The target is a DUF1801 domain-containing protein from Methanobacteriales.

Target sequence: MAERVKLDEYLGDYPRDIQILSRKLRDLILDIEPEFDEVIRWNNLTYGRGKMLMAIVIHKKHLNLEFANGRSLVESGFPLEGTGKNLRHLKILTEPDLESDLLRKIIKKIHRNRFK

Starting antibody, with VH and VL each numbered sequentially: VH: DVQLQESGPSLVKPSQTLSLTCSVTGDSVSSGFWSWIRKFPGNRLEYMGFVDYDGDSFYNPSLKSRISITRDTSKNQYYLDLNSVTTEDTATYYCANEEGDYWGQGTLVTVSA VL: DIVLTQSPATLSVTPGNSVSLSCRASQSILQALHWYQQKSHESPRLLIKYATRLESGIPSRFSGSGSGTDFTLSINSVETEDFGMYFCQQLFSKAETFGGGTKLEIK

The predicted pose of the binder on its target:
Amino acid sequence: MAERVKLDEYLGDYPRDIQILSRKLRDLILDIEPEFDEVIRWNNLTYGRGKMLMAIVIHKKHLNLEFANGRSLVESGFPLEGTGKNLRHLKILTEPDLESDLLRKIIKKIHRNRFK
Amino acid sequence: DVQLQESGPSLVKPSQTLSLTCSVTGDSVSSGFWSWIRKFPGNRLEYMGFVDYDGDSFYNPSLKSRISITRDTSKNQYYLDLNSVTTEDTATYYCANEEGDYWGQGTLVTVSA
Amino acid sequence: DIVLTQSPATLSVTPGNSVSLSCRASQSILQALHWYQQKSHESPRLLIKYATRLESGIPSRFSGSGSGTDFTLSINSVETEDFGMYFCQQLFSKAETFGGGTKLEIK
Repeated sequence: MAERVKLDEYLGDYPRDIQILSRKLRDLILDIEPEFDEVIRWNNLTYGRGKMLMAIVIHKKHLNLEFANGRSLVESGFPLEGTGKNLRHLKILTEPDLESDLLRKIIKKIHRNRFK
Repeated sequence: DVQLQESGPSLVKPSQTLSLTCSVTGDSVSSGFWSWIRKFPGNRLEYMGFVDYDGDSFYNPSLKSRISITRDTSKNQYYLDLNSVTTEDTATYYCANEEGDYWGQGTLVTVSA
Repeated sequence: DIVLTQSPATLSVTPGNSVSLSCRASQSILQALHWYQQKSHESPRLLIKYATRLESGIPSRFSGSGSGTDFTLSINSVETEDFGMYFCQQLFSKAETFGGGTKLEIK
């Protein structure tokens, strides 16, 4: 069994809407990539295999899904935000943001790029 | 087969800048987070900081006015510069990836007049 | 700073017996804790990631437990190659810190 973060302990002080979004986004990531490690690092839910590939970063009113190699995703046409050389993110404000096929495609693309 | 190797002087005089190089093979310094750690006499370890995949750095607050961690992606190296050293900076210096599964062999740097 | 307190400072054990090493954090770090072994004249060797996750290539006699503030590294049936220093490290904060270490030595 893959070890998982105890989300109740991690999320316990955040607003309810943030907790719901975080659980749903985490479930989506692990549904697509069940072999990813899930850890708390630098106080963020962090996912990857060997290296950190993406992280759920909680902000006051939204989440960012951050991607370690986000520039290549933008070059592939994905609509990501960010001003760093490589770091990019997708902003998640509400539950409908989680239901697009686009988000699934991004997560699958990151796995392919990392392990090719 | 990721390998890290420290290089630089083994002796530095007080008030000078300690400069070390970490050479990385088997992975890219533009891919991931790369750290410096030191071990003092008496087995105390201190995390010094890292450089990230964007080339931005984080420094331990106790060192932030004296430390610089940079990289050169064309040489696949990253660097430690520690300014204004004293004898209290005598330590074995390690480079390591942030995940902690690859470390250099360590290099002892003595600060002495 | 998040302080990690390791105990005992020195632990003497006869090979074949089991031991437990303690790391206590000054605040909750959830499971953001690594364990390392360091033998004389060697670099640290990662044993356990994120409190409980055995690193690839590490013998199964090593295990980790704990969350929050209290963490334990267990070594079942200590072998002669296990003697050396053991350190915990927190990565909950970017200002990461190490514990003071536990020396495991032959009784």

All structures and binding outcomes described here are computational predictions, not measurements.

## Design 1: VH F33->I

VH F33, in CDR-H1, rests against target W42 and M52. Replacing it with isoleucine is predicted to impair binding severely. The complex can no longer be modelled with confidence, so no new contacts can be assigned. Isoleucine is still hydrophobic, but it probably lacks the reach and flat face that suit a tryptophan neighbour.

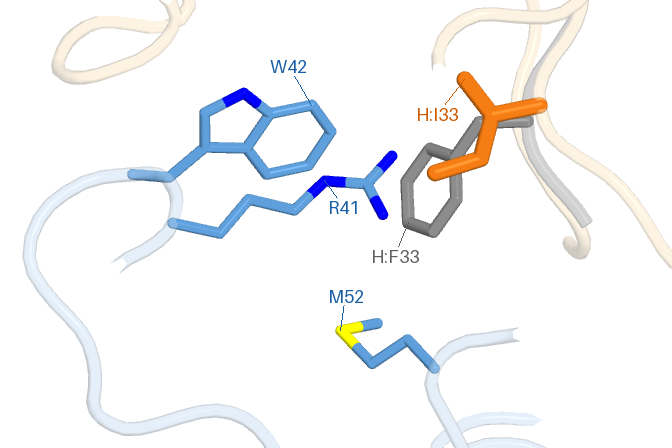
VH F33->I is shown with the old side chain in gray, the new one in orange and target R41, W42 and M52 in blue. These views use one predicted model apiece and draw its polar contacts as dashes; the discussion ignores those that don't recur across predictions.

## Design 2: VL K94->Y

Target W42 also touches VL K94 in CDR-L3, which here becomes tyrosine. Predicted binding is greatly impaired, and no reliable pose emerges. Lysine can lay its slender, flexible chain along a tryptophan ring, whereas a rigid aromatic group may not fit the same space.

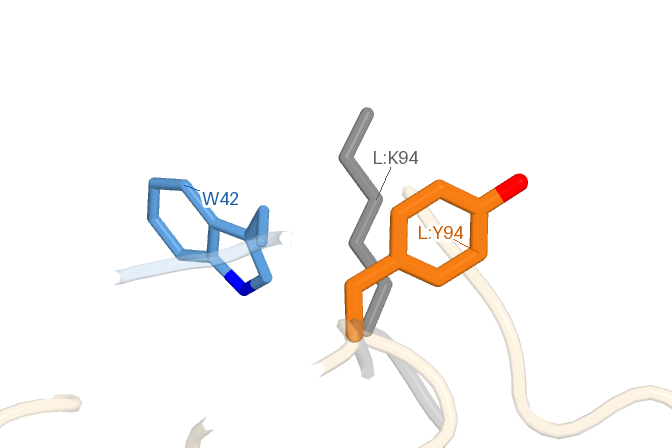
VL K94->Y is shown beside target W42.

## Design 3: VH Y53->F

In CDR-H2, VH Y53 lies against target A68 and L87, and its backbone hydrogen bonds to target N86. Changing it to phenylalanine, which removes only the hydroxyl, is predicted to impair binding. The resulting pose is uncertain. The original contacts do not explain the loss, since phenylalanine could in principle make them all.

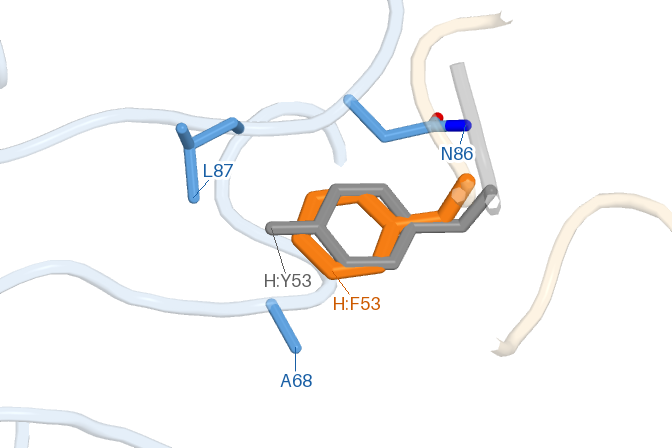
VH Y53->F is shown with target A68, N86 and L87.

## Design 4: VL L30->M

This mutation puts methionine in place of VL L30, a CDR-L1 residue touching target Y10 and I40. It is predicted to leave binding essentially unchanged. Methionine keeps the contact with Y10 and trades I40 for target E9, suggesting that either nonpolar chain can cover this patch. The parent sequence remains the starting antibody.

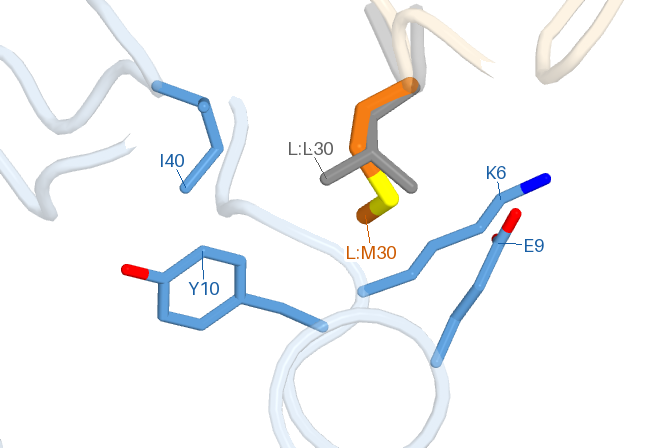
VL L30->M is shown among target K6, E9, Y10 and I40.

## Design 5: VH E98->L

VH E98, in CDR-H3, touches target R41 and W42, engaging R41 through both a salt bridge and a hydrogen bond from its backbone. With leucine here, predicted binding stays about the same, and the mutation is not retained.

Leucine makes no lasting contact with the target, and VH S31 loses its backbone hydrogen bond to target K51. However, VH E99 gains a hydrogen bond to the backbone of target M52, which may compensate. The salt bridge may also be worth little, since charged groups give up favorable interactions with water in order to pair.

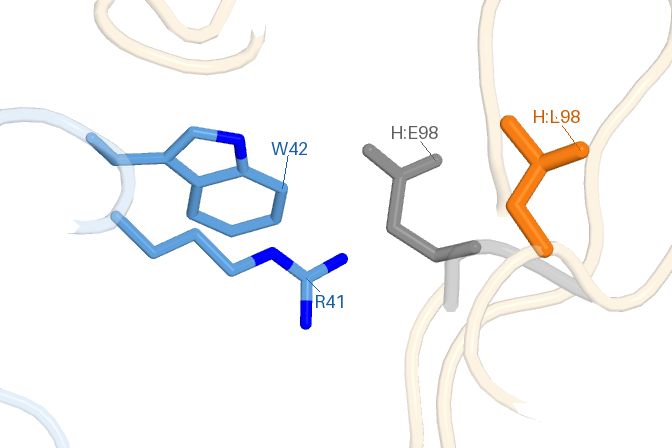
VH E98->L is shown with target R41 and W42.

## Design 6: VL Y50->Q

VL Y50, in CDR-L2, contacts target V39 and hydrogen bonds to target R41. Substituting glutamine is predicted to improve binding, and this design becomes the parent sequence.

Glutamine touches both V39 and target I40, and it hydrogen bonds to the I40 backbone. Its narrow, amide-tipped side chain probably suits the main chain of this target strand better than a bulky ring does. Elsewhere, VL Q31 gains contact and a hydrogen bond with target K6, and VH E99 meets target G50, although VL F92 loses touch with I40.

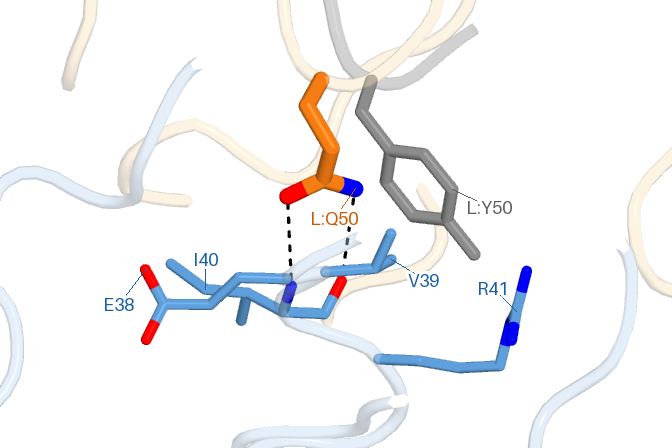
VL Y50->Q is shown alongside target E38, V39, I40 and R41.

## Design 7: VH D27->Y

A salt bridge links VH D27 in CDR-H1 to target K51. Tyrosine at this position is predicted to impair binding. The ring lies against K51 but cannot pair with its charge. VH S31 also loses its hydrogen bonds to K51, and VH E99 leaves target G50. A new contact between VH D54 and target L87 apparently does not make up for these losses.

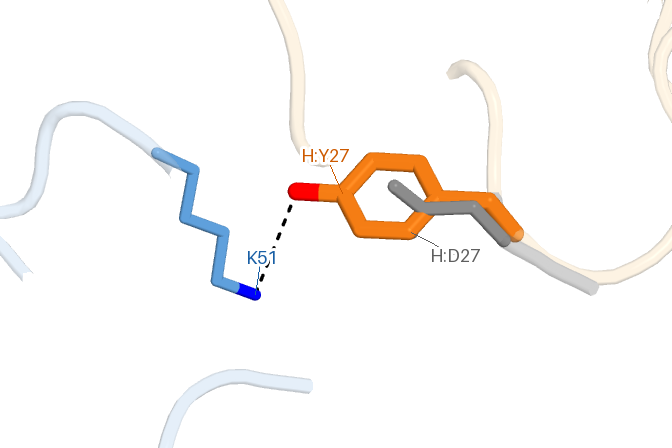
VH D27->Y is shown next to target K51.

## Design 8: VL R53->I

VL R53, in CDR-L2, lies along target E3 and hydrogen bonds to the backbone of target E38. Its replacement by isoleucine impairs predicted binding. The shorter side chain only grazes E3 and has no donor for E38, and VH S31 loses its backbone hydrogen bond to target K51. This acidic part of the target seems to call for a long, polar partner.

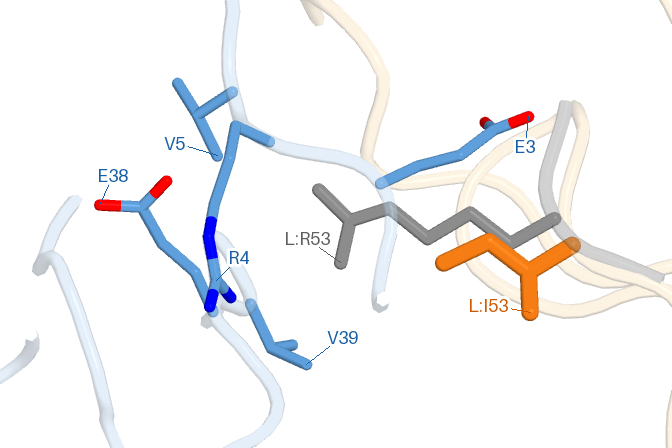
VL R53->I is shown with target E3, R4, V5, E38 and V39.

## Design 9: VL R53->K

Lysine now replaces VL R53, keeping a positive charge where arginine meets target E3 and the E38 backbone. This mutation is predicted to impair binding. Lysine forms a salt bridge with target D37 but gives up the original contacts. Charge alone therefore seems insufficient, and arginine's broad guanidinium group is probably what lets it span E3 and E38.

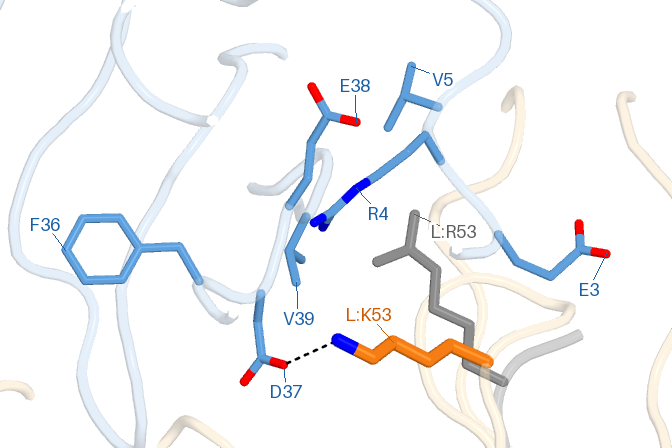
VL R53->K is shown with target residues including E3, D37 and E38.

## Design 10: VH F33->W

Here VH F33, the ring against target W42 and M52, is enlarged to tryptophan. Little change in binding is predicted, so the parent sequence keeps phenylalanine.

Tryptophan preserves those contacts and adds target R41. Around it, gains and losses appear to cancel: VH E98 shifts from W42 toward target K51 and M52, VL F92 gains a backbone hydrogen bond with W42, and VH D54 loses its bond to the target K85 backbone. Taken with the isoleucine result, this suggests that the site needs an aromatic ring but does not reward extra size.

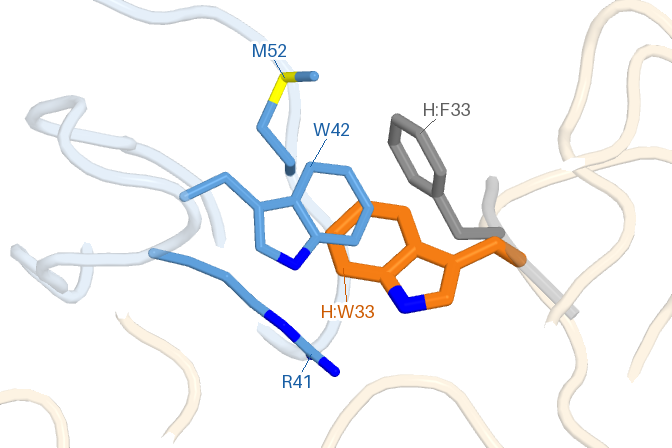
VH F33->W is shown with target R41, W42 and M52.

## Design 11: VL E96->D

VL E96, in CDR-L3, hydrogen bonds to target W42. Shortening it to aspartate is predicted to impair binding. Aspartate makes only marginal contact with W42, and VL L91 loses its contact with target R41. The charge is the same, so the likely problem is that the carboxylate now falls short of the tryptophan's ring NH.

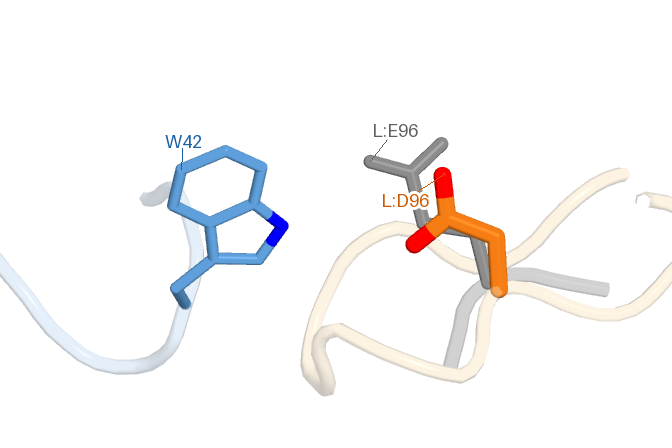
VL E96->D is shown beside target W42.

## Design 12: VH S31->L

VH S31, in CDR-H1, hydrogen bonds to target K51 through its side chain and backbone. Exchanging it for leucine is predicted to improve binding, and the mutation joins VL Y50->Q in the parent sequence.

Leucine gives up those bonds and settles against target N69. VH E98 leaves target W42 to touch K51 and hydrogen bond to the target M52 backbone, while VH E99 comes near the like-charged target D37. A similar shift of E98 accompanied VH F33->W without benefit, so the gain may owe more to the surface that leucine covers.

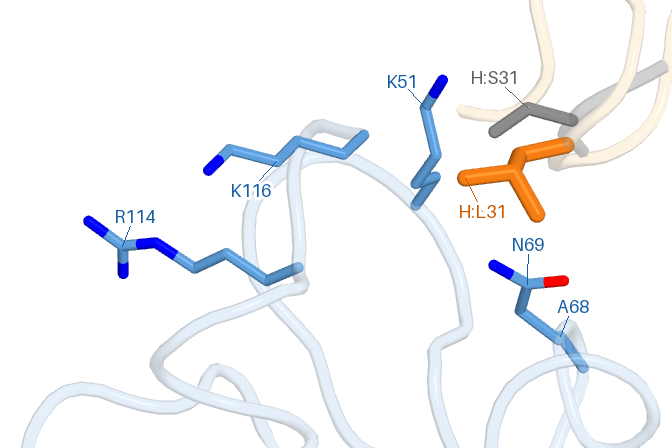
VH S31->L is shown with target residues including K51, A68 and N69.

## Design 13: VL L91->F

In CDR-L3, VL L91 touches target R41 and forms a backbone-to-backbone hydrogen bond with target W42. Predicted binding is impaired when it becomes phenylalanine. Both interactions survive, but VH F33 loses contact with target M52, and VL Q31 loses its hydrogen bond to the target K6 backbone. The larger ring may push the surrounding interface slightly out of position.

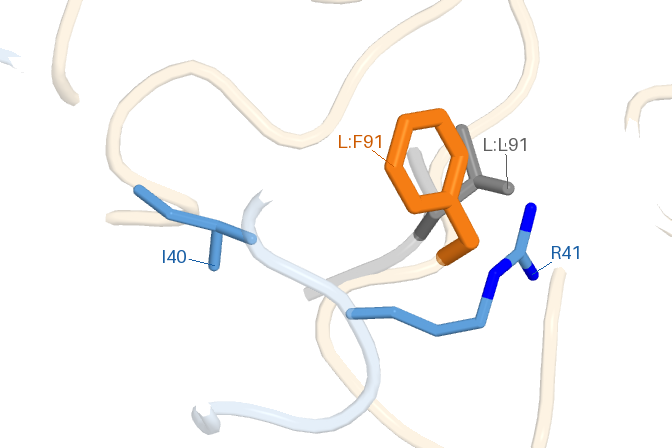
VL L91->F is shown with target I40 and R41.

## Design 14: VL R53->K

Lysine is tried at VL R53 again, now in the parent sequence carrying VH S31->L. Here arginine touches target E3, forms a salt bridge with it and hydrogen bonds to the target E38 backbone. The mutation is once more predicted to impair binding.

Lysine pairs with target D37 as before and touches target A2, while VL T52 gains a hydrogen bond to E3. These contacts seem a poor exchange for arginine's, reinforcing the inference that shape matters as well as charge.

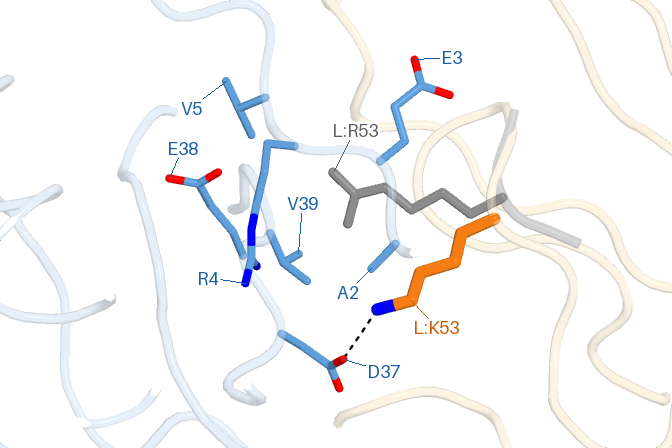
VL R53->K is shown with target residues including A2, E3, D37 and E38.

## Design 15: VH S30->N

VH S30, in CDR-H1, only brushes target N86. A change to asparagine is predicted to improve binding and is carried into the parent sequence.

VH N30 hydrogen bonds to N86 through both its side chain and its backbone, and neighbouring VH L31 now touches N86 too. The longer amide, able to donate and accept hydrogen bonds, probably closes a gap that serine leaves beside this target loop.

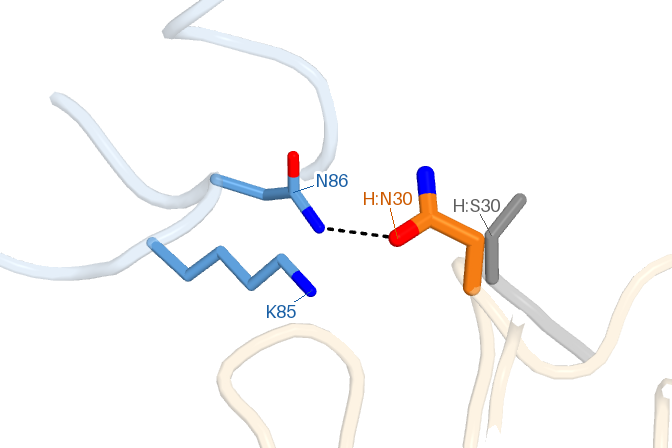
VH S30->N is shown with target K85 and N86.

## Design 16: VL Q31->N

VL Q31, which rests against target K6 from CDR-L1, is shortened to asparagine. The prediction is that this impairs binding. Asparagine loses K6 and only skims target I40. Contact between VL A32 and I40 also disappears, as does the hydrogen bond from VL S67 to target E9. VL R53 trades its salt bridge with target E3 for a bond to that residue's backbone. Glutamine's extra length probably helps keep this region seated.

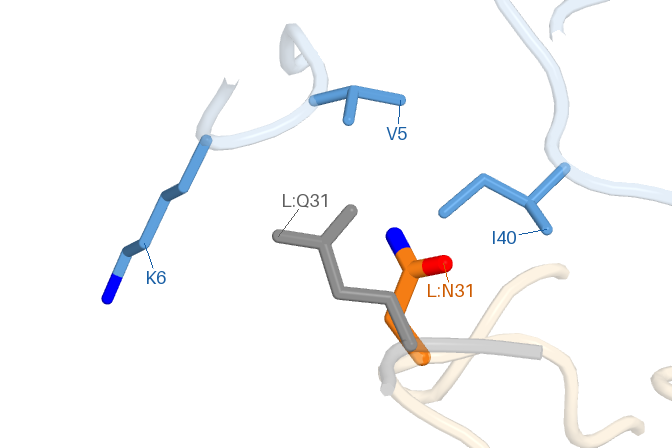
VL Q31->N is shown with target V5, K6 and I40.

## Design 17: VL Q50->Y

VL Q50 touches target V39 and hydrogen bonds to the backbone of target I40. Restoring the original tyrosine is predicted to impair binding greatly, so glutamine stays.

Tyrosine keeps only the V39 contact. VL A32 separates from I40, VL S67 loses its bond to target E9, and even VH L31 leaves target N86. Losses in both chains suggest that glutamine helps set the fit of the whole antibody.

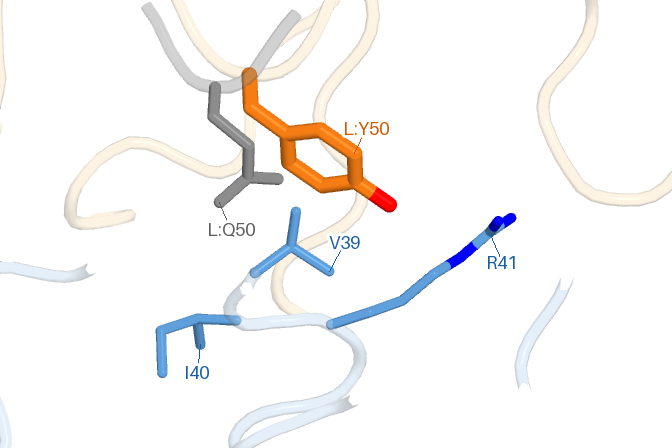
VL Q50->Y is shown with target V39, I40 and R41.

## The resulting antibody

The best sequence is design 15, which combines VL Y50->Q, VH S31->L and VH S30->N. Its interface is modelled with confidence, and together these mutations are predicted to improve binding greatly over the starting antibody.

Final sequence: VH: DVQLQESGPSLVKPSQTLSLTCSVTGDSVNLGFWSWIRKFPGNRLEYMGFVDYDGDSFYNPSLKSRISITRDTSKNQYYLDLNSVTTEDTATYYCANEEGDYWGQGTLVTVSA VL: DIVLTQSPATLSVTPGNSVSLSCRASQSILQALHWYQQKSHESPRLLIKQATRLESGIPSRFSGSGSGTDFTLSINSVETEDFGMYFCQQLFSKAETFGGGTKLEIK

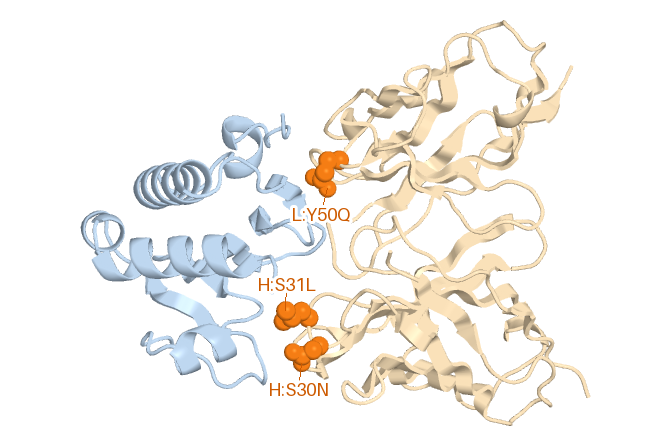
The whole final complex is shown with the target in pale blue, the antibody in pale orange and the mutated side chains as orange spheres.

## What the target wants from a binder

The predictions favor a close fit around target W42, with an aromatic ring at VH 33, lysine at VL 94, glutamate at VL 96 and leucine at VL 91. VH F50 and the backbone of VL F92 also meet W42, though neither position was varied.

Along the target strand from E38 to I40, they favor side chains that hydrogen bond to the main chain: glutamine at VL 50 and arginine at VL 53, which also pairs with target E3. Nearby, glutamine at VL 31 reaches target K6, and either leucine or methionine at VL 30 covers target Y10.

Around target N69 and N86, the preferred residues are asparagine at VH 30, leucine at VH 31 and tyrosine at VH 53. Aspartate at VH 27 suits target K51, whereas the charge at VH 98 appeared dispensable in the starting antibody.

The predictions argue against aromatic rings at VH 27, VL 50, VL 91 and VL 94, against isoleucine at VH 33, and against isoleucine or lysine at VL 53. Seemingly conservative changes also deserve caution: shortening VL Q31 or VL E96, or removing the hydroxyl of VH Y53, is predicted to impair binding.